A minibinder for a HAD hydrolase-like protein

The binder covers a mostly helical surface of a HAD hydrolase-like protein from Paucilactobacillus, where aromatic and small side chains lie among charged ones. The binder has 66 residues, arranged as three helices and their loops. All structures and binding effects here are computed; none is measured.

Target sequence: MANLFFDFDGTIADSEPGIVNSLKYAVAELEMKELTESEYRTFIGPPIYDSVNLHYPELNDDQVQEAVQVYHERYVTVGKFDLRIFDELESTLQELKTMGNKLYTASAKPVDVLTEILEHFNLAQYFDGIYGATDEFPAKTEILKHAMEMTGSTKSDSVLIGDTMNDINGGQNNGVKTIGVTYGFGEVNGATMIVNSPSEIISAVREMF

Starting binder: MKKTIEEYAEKYVAKYAEQYKRGESLTADPSPEERKAMTPEQRRELLRIMDEQFEKWLKDNGYLNQ

This is the structural model for those sequences.
């Protein structure tokens, strides 16, 4: 029995359309410099504020906050529905539960939006707890730490499953094992194990625990 | 702008519904001209109404659980 902490974007769901189209909406609304498609994709995973800061270093803090606000207004309305759950993901969650594991999220997506999405797609039932970003815990490292404290999870019985270096670093910063998935949006160099499909998570968990 | 915010919301929700049925990305946002004709407050109101109406459409068509 293990405690499995899943990222959402790029791990559970292909959420690129909803995220990128909401970014483009904000860029157009605020007359910001247009980015390339590859640059837009780098926003998926890290906190949006950090990515705006990185790609628009000319903006002051108030301007960055305004961009994030416009993004969120579009995302929390129509953008949140604009995603696809990865093939085999739901059956993988079901099998992991049948094996006796506890399943949680640990995502930089705001927890209220994340919960609504999981309920919409009828996936909330698989999770023993849903942890996402809040004002107090805005980034992966802090979110995972908080989730482990709330659930009584230990470094030795836990794994973070994600698709970007944000996930790998977040797990490592908390001393937990990591499973990097290659089917998502980013690189997973340094993960404890790397898998190429959702169903391979099952055998990775068996091997680790 | 001659149309009410509610009339714009109906227009865009209908377009999103068609995109959703076809499995397409939701890209049918207000045009630049339409956005410039609205205040920031009106744009927020539009998105709020669209969210309410699109969620209702999703429920009525079996895409969203209660």
């Amino acid at each position: 029995m293990a405690n499995l902490f899943f990222d959402f974007d790029g791990t559970i769901a292909d959420s690129e359309p909803g995220i990128v189209n909401s970014l483009k909406y904000a860029v157009a609304e605020l007359e910001m410099k247009e980015l390339t498609e590859s640059e837009y994709r780098t926003f998926i995973g890290p906190p949006i504020y950090d990515s705006v800061n990185l790609h628009y270093p000319e903006l002051n803090d108030d301007q960055v906050q305004e961009a994030v606000q416009v993004y969120h207004e579009r995302y929390v309305t129509v953008g949140k529905f604009d995603l696809r759950i990865f093939d085999e993901l739901e059956s993988t969650l079901q099998e992991l539960k049948t094996m006796g594991n506890k399943l949680y999220t640990a995502s930089a997506k705001p927890v209220d939006v994340l919960t609504e999405i999981l309920e919409h797609f009828n996936l909330a039932q698989y999770f023993d707890g849903i942890y996402g970003a809040t004002d107090e815990f805005p980034a992966k490292t802090e979110i995972l730490k908080h989730a482990m404290e709330m659930t009584g999870s230990t470094k030795s019985d836990s794994v973070l499953i994600g698709d970007t270096m944000n996930d790998i670093n977040g797990g490592q910063n908390n001393g937990v094992k990591t499973i990097g998935v290659t089917y998502g949006f980013g690189e997973v160099n340094g993960a404890t194990m790397i898998v190429n499909s959702p169903s391979e998570i099952i055998s990775a968990v068996r091997e680790m625990f | 702008m001659k149309k009410t915010i509610e009339e714009y919301a109906e227009k865009y929700v209908a377009k999103y519904a068609e995109q959703y049925k076809r499995g397409e990305s939701l890209t049918a946002d207000p045009s630049p001209e339409e956005r410039k004709a609205m205040t920031p407050e009106q744009r927020r109101e539009l998105l709020r109404i669209m969210d309410e109406q699109f969620e209702k459409w999703l429920k009525d068509n079996g895409y969203l659980n209660q």

Each round makes one substitution in the template, meaning the best design so far, beginning with the starting binder.

Round 1. Binder Y16, in the first helix, rests against target V78. If the template acquires Y to R at position 16, which way does binding move? Sharply downward, by prediction, and the template stays. No reliable bound arrangement emerges. A flexible, charged arginine is probably a poor replacement for a broad ring beside a nonpolar valine.

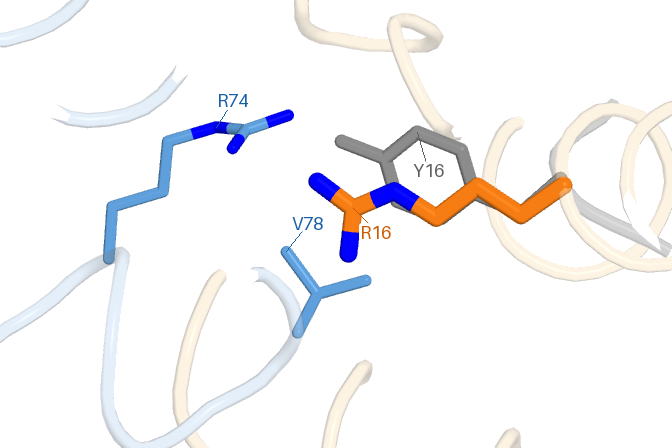
Y to R at position 16 near target R74 and V78, with the old side chain gray, the new one orange and target residues blue. Each close-up shows one of several predicted models, with close polar atoms joined by dashes; some don't hold up in repeat predictions, and the text doesn't count them.

Round 2. Binder L64, in the closing loop, lies against target H120. Does L to M at position 64 make a stronger binder than the template? No, it is predicted to be weaker, and is dropped. Methionine still meets H120, but binder F54 loses its contact with target F81. The more flexible chain may hold this end less firmly than branched leucine does.

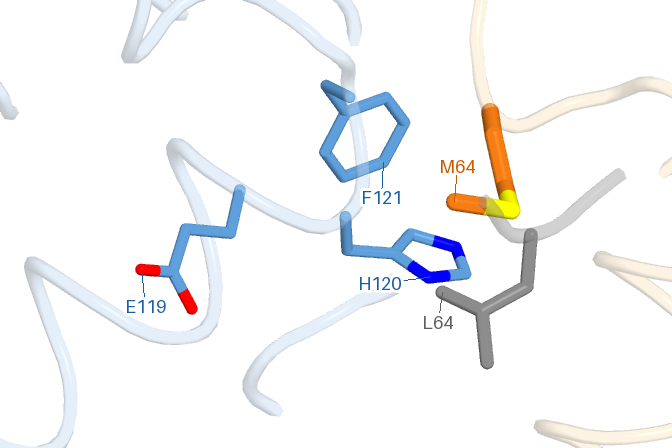
L to M at position 64, with target E119, H120 and F121.

Round 3. Binder D51, in the third helix, touches target T77 and forms a salt bridge with K80. Where does D to E at position 51 stand relative to the template? Ahead in predicted binding, so it becomes the template. Glutamate keeps both contacts, although it also comes near the like charge of target E116. Its extra reach may ease the pairing with K80, and it generally suits a helix better than aspartate.

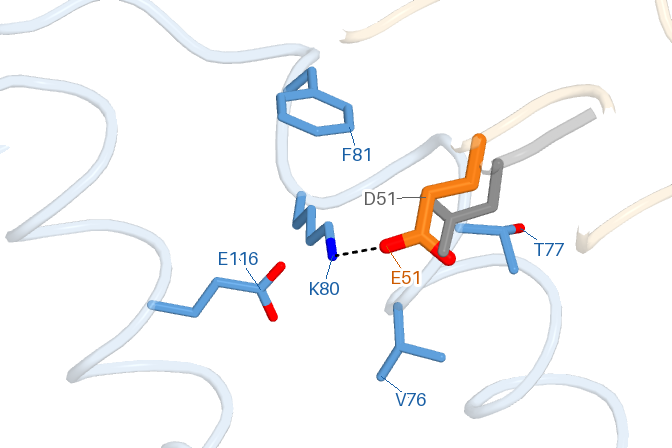
D to E at position 51, with target V76, T77, K80, F81 and E116.

Round 4. Binder F54, in the third helix, packs against target F81. If only improvements are worth keeping, does F to Y at position 54 qualify? It does: computed binding rises, and Y54 joins E51 in the template.

The tyrosine itself has no lasting contact with the target. Binder E55 also loses a hydrogen bond to target H120, while binder L58 and L64 part from target F81 and F121, respectively. In exchange, binder R35 hydrogen-bonds to the backbone of target Y25, binder R44 forms a salt bridge with target E73, and binder L47 reaches target R74. The benefit may come from this reseating.

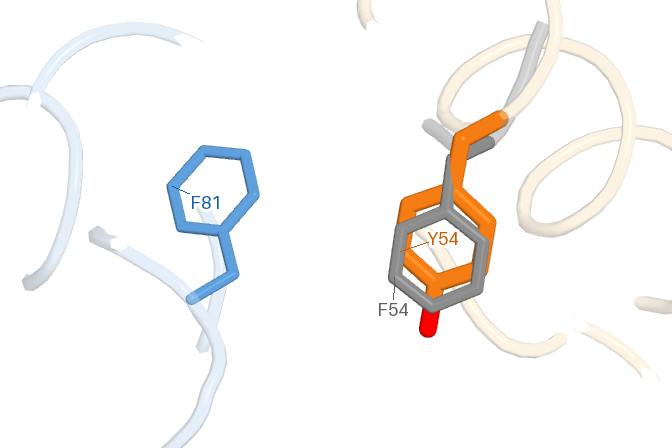
F to Y at position 54, with target F81.

Round 5. Binder L26, in the loop after the first helix, hydrogen-bonds through its backbone to target R74 and D82, and also packs against D82. Which way does binding go with L to F at position 26? Far down, in the prediction, so leucine stays. The variant has no trustworthy placement on the target. A bulky ring may keep the loop from lying close enough to make its backbone bonds.

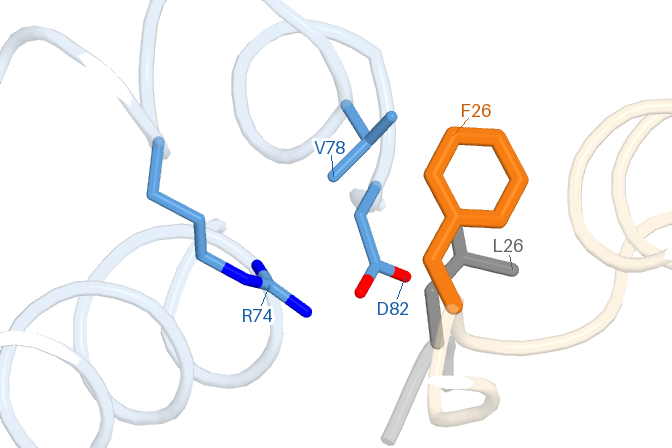
L to F at position 26, with target R74, V78 and D82.

Round 6. Binder Y16 still rests on target V78. Is the variant with Y to H at position 16 stronger than the template? No, it is expected to be much weaker, and is set aside. As with arginine, the complex cannot be modelled with confidence. Histidine keeps a ring, but a smaller, more polar one, so both results suggest a need for tyrosine's broad nonpolar face.

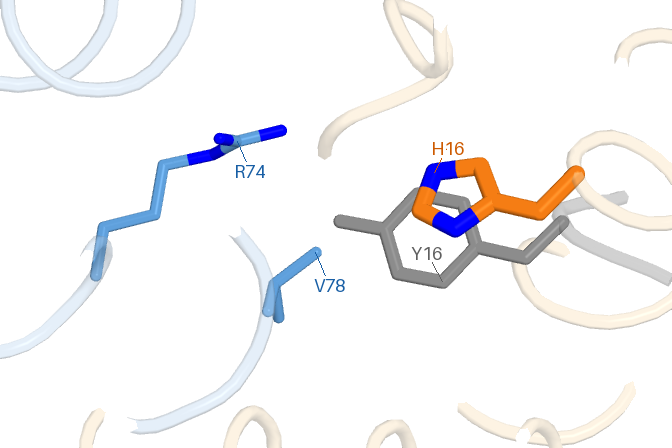
Y to H at position 16, with target R74 and V78.

Round 7. Binder R35, in the second helix, lies against target Y25, hydrogen-bonds to its backbone and forms a salt bridge with E29. Where does R to V at position 35 place the design? Far behind in modelled binding, leaving the template unchanged. Valine only packs against E29. Binder R43 gains a salt bridge with target E73, while binder L47 loses target R74. A short, neutral side chain cannot supply arginine's reach, charge or hydrogen bonding, which likely explains the drop.

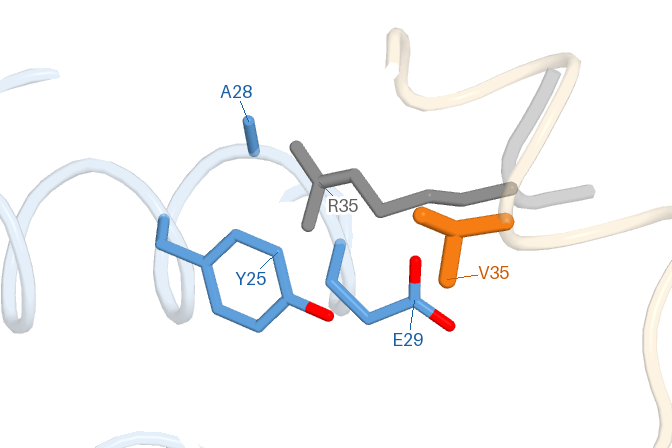
R to V at position 35, with target Y25, A28 and E29.

Round 8. Binder D29, in the loop before the second helix, touches target Y25 and forms a salt bridge with R74. Does D to K at position 29 count as an improvement? It does not: predicted binding falls steeply, and aspartate is retained. No dependable complex is found. Reversing the charge probably turns attraction to R74 into repulsion.

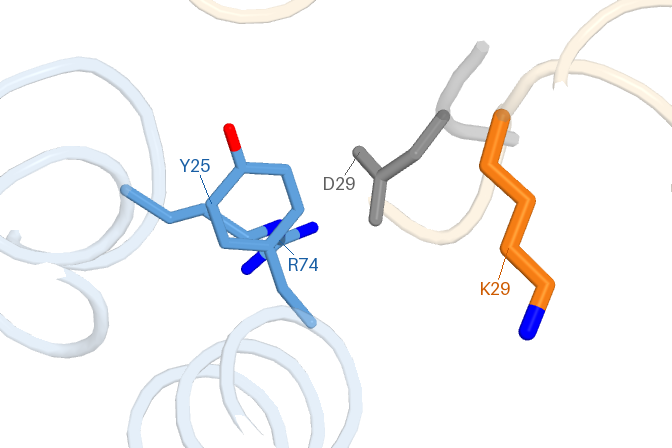
D to K at position 29, with target Y25 and R74.

Round 9. Binder E55, in the third helix, packs against target F81 and sits near the like charge of E116. Suppose the template takes E to D at position 55; how does binding move? Probably nowhere: the prediction is about flat, and the template keeps glutamate. Aspartate only grazes F81 and is no longer close to E116. Lost packing and reduced repulsion may roughly cancel.

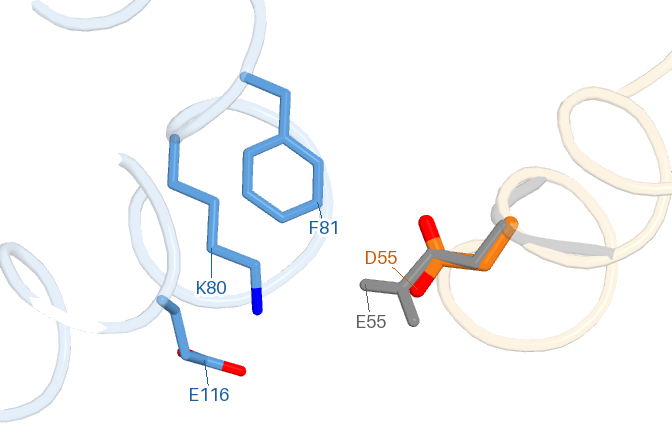
E to D at position 55, with target K80, F81 and E116.

Round 10. Binder R43, early in the third helix, lies against target E29 and forms a salt bridge with it. Does R to W at position 43 give a stronger binder? No, the computed result is much weaker, and arginine remains. The variant finds no convincing position on the target. Tryptophan removes the positive charge and puts a rigid bulk beside an acid, and either could be responsible.

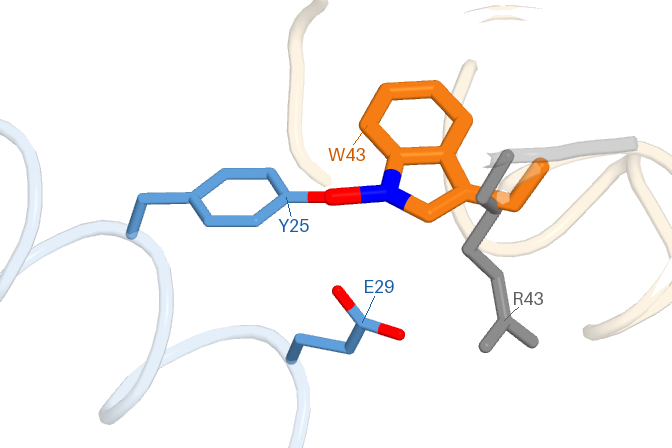
R to W at position 43, with target Y25 and E29.

Round 11. Binder L47, in the third helix, nestles among target Y25, E73, R74 and T77. How does L to Y at position 47 compare with the template? It is predicted to fall far behind, and is not kept.

Tyrosine hydrogen-bonds to Y25 and packs against Y25 and T77, but leaves E73 and R74. Binder M50, Y54 and L58 gain contacts with target T77, V78 and F81, respectively. Meanwhile binder S25 leaves target P17, binder R44 stops packing on E73, and binder R35 loses its bond to the Y25 backbone. The ring seems too large for this site and may shift the whole binder.

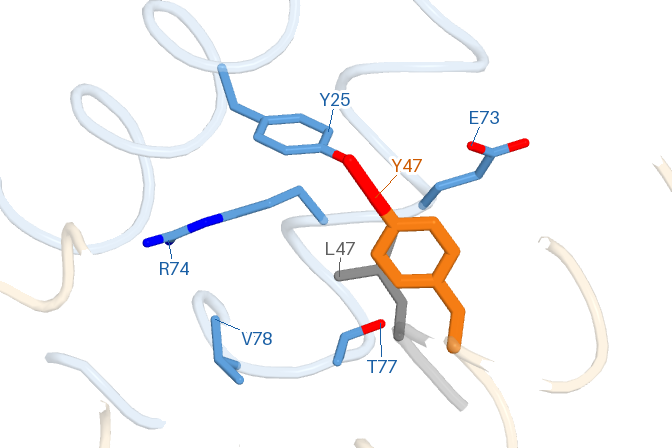
L to Y at position 47, with target Y25, E73, R74, T77 and V78.

Round 12. Binder R35 again holds target Y25 and E29. Does R to A at position 35 earn a place by improving binding? No, expected binding drops heavily, and the template stands. This time no credible bound structure appears. Alanine and valine both lack length and charge, which supports the inference that arginine anchors the second helix.

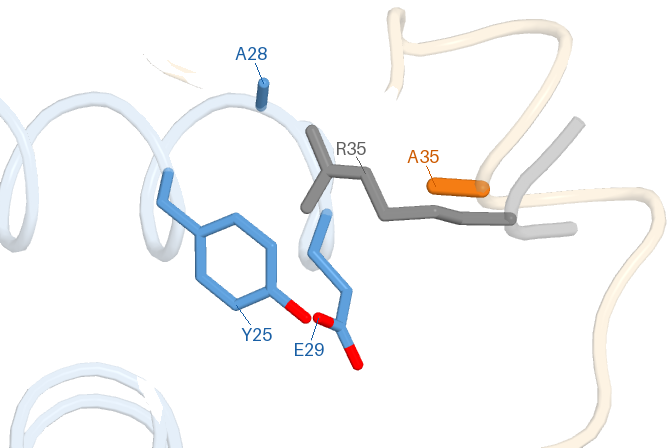
R to A at position 35, with target Y25, A28 and E29.

Round 13. Binder L58, late in the third helix, just brushes target H120. In which direction does L to I at position 58 take binding? Steeply downward, as modelled, so leucine is kept. Isoleucine packs against target F81 and H120, and binder Y54 reaches target V78. However, binder R35 loses its bond to the Y25 backbone, and binder R44 loses both its packing and its salt bridge with E73. Branching close to the backbone may tilt the binder, tightening one end at the other's expense.

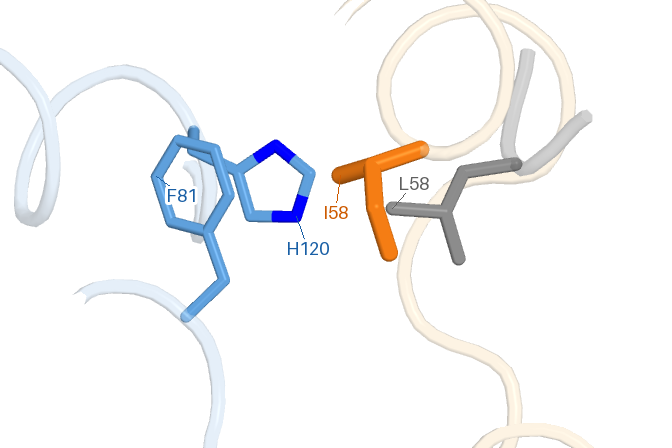
L to I at position 58, with target F81 and H120.

Round 14. Binder Y20, in the first helix, makes no regular contact with the target. Is the binder stronger with Y to F at position 20? Yes, it is predicted to be stronger, and F20 enters the template alongside E51 and Y54. Phenylalanine makes no regular contact either, so the interface does not explain the gain. Removing the hydroxyl might improve packing within the binder.

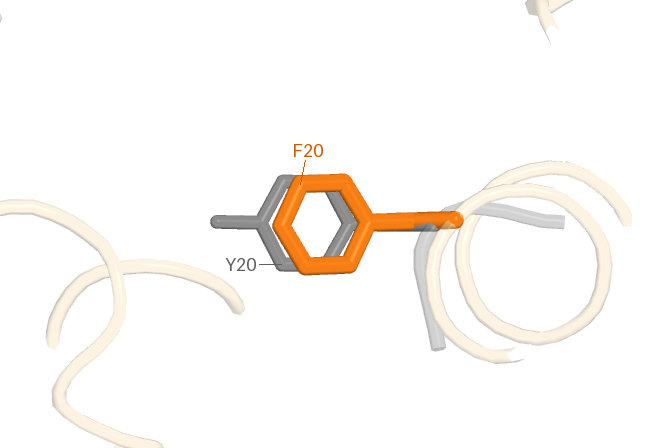
Y to F at position 20, with no target residue near enough to draw.

Round 15. In the template that now carries F20, binder E55 packs against target F81. Where does E to D at position 55 stand this time? Far behind, by computation, and glutamate stays. The bound arrangement is too uncertain to read. The same substitution is about neutral in round 9, and the contacts do not settle why. One possibility is that E55 is no longer close to target E116, so shortening it sacrifices packing without relieving repulsion.

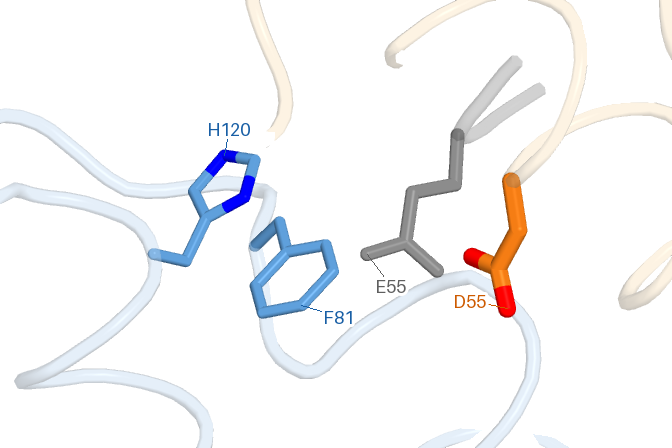
E to D at position 55, with target F81 and H120.

Round 16. Binder P40, at the start of the third helix, has no persistent target contact. Does P to K at position 40 qualify as a gain? It does not: predicted binding falls a long way, and proline is retained.

Lysine forms a salt bridge with target E66. Binder E55 pairs with target K80, and binder M50 and Y54 meet target T77 and V78, respectively. Yet binder S25 loses its hydrogen bond to target N21, binder R35 its bond to the Y25 backbone, and binder L47 its contact with R74. Proline may set the start of the helix, or the new charge may draw the binder out of place.

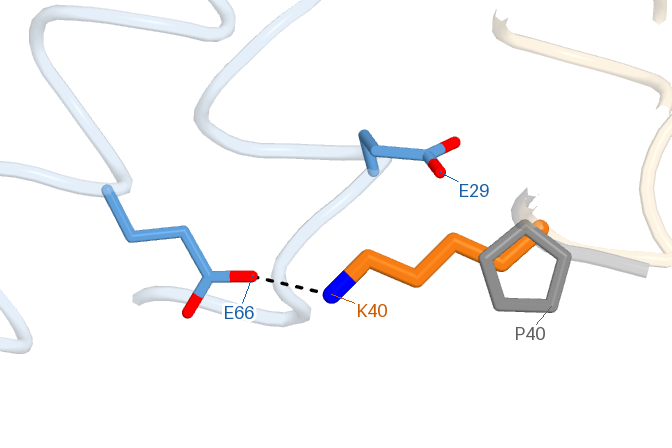
P to K at position 40, with target E29 and E66 and the old binder overlaid on the new pose.

Round 17. Binder Y54, in the third helix, has no lasting target contact. If the template takes Y to F at position 54, which way does binding move? Probably nowhere: the prediction is about level, and tyrosine stays. Phenylalanine regains target F81 and binder E51 packs against target K80, but binder S25 loses its hydrogen bond to target N21. These changes may offset one another. Tyrosine's advantage in round 4 therefore seems to depend on the rest of the binder.

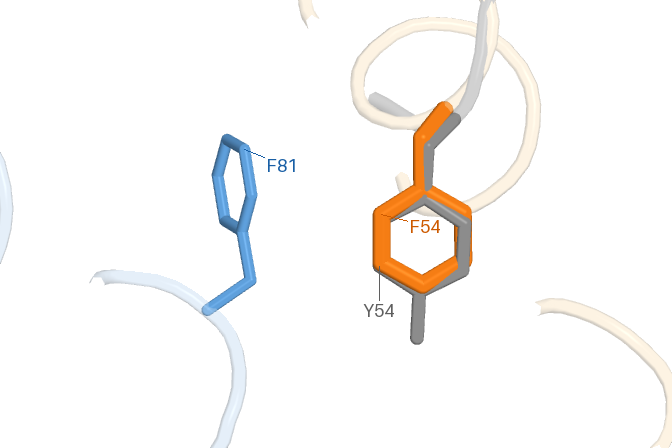
Y to F at position 54, with target F81.

The best design overall is the template from round 14, carrying D to E at position 51, F to Y at position 54 and Y to F at position 20. Its predicted binding is far better than the starting binder's, and its interface is modelled with confidence.

Final binder: MKKTIEEYAEKYVAKYAEQFKRGESLTADPSPEERKAMTPEQRRELLRIMEEQYEKWLKDNGYLNQ

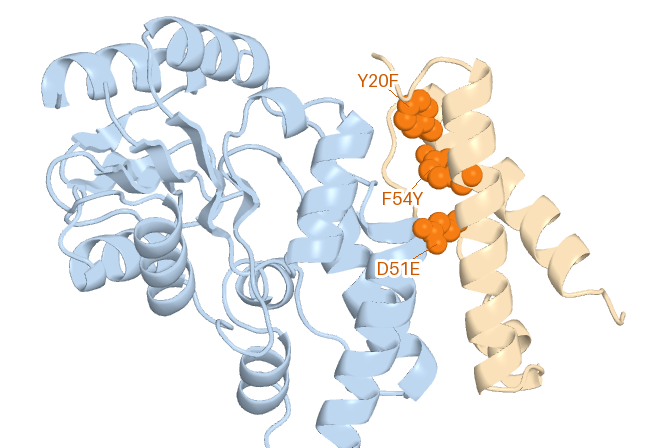
The final complex, with the target pale blue, the binder pale orange and the side chains that differ from the start as orange spheres.

What does this target want from a binder? The predictions favor matched charges: arginines at binder positions 35 and 43 for target E29, aspartate at 29 for target R74, and glutamate at 51 for target K80. Binder R44 and K36 also pair with target E73 and E31, and binder S25 bonds to target N21, though these positions are untested.

For packing, the predictions favor tyrosine at binder position 16 against target V78, leucine at 47 among target Y25, E73, R74 and T77, and leucine at 26, whose backbone bonds to target R74 and D82. Toward target F81 and H120, they favor glutamate at 55 and leucines at 58 and 64. Away from steady contact, they favor phenylalanine at 20 and proline at 40, while either tyrosine or phenylalanine serves at 54 in the final design.

They argue against bulky rings at 26, 43 and 47, more polar replacements at 16, short neutral side chains at 35 and a positive charge at 29. New contacts alone are a poor guide: several variants gain them while losing the bond from binder R35 to the target Y25 backbone, and each of those is predicted to bind far more weakly.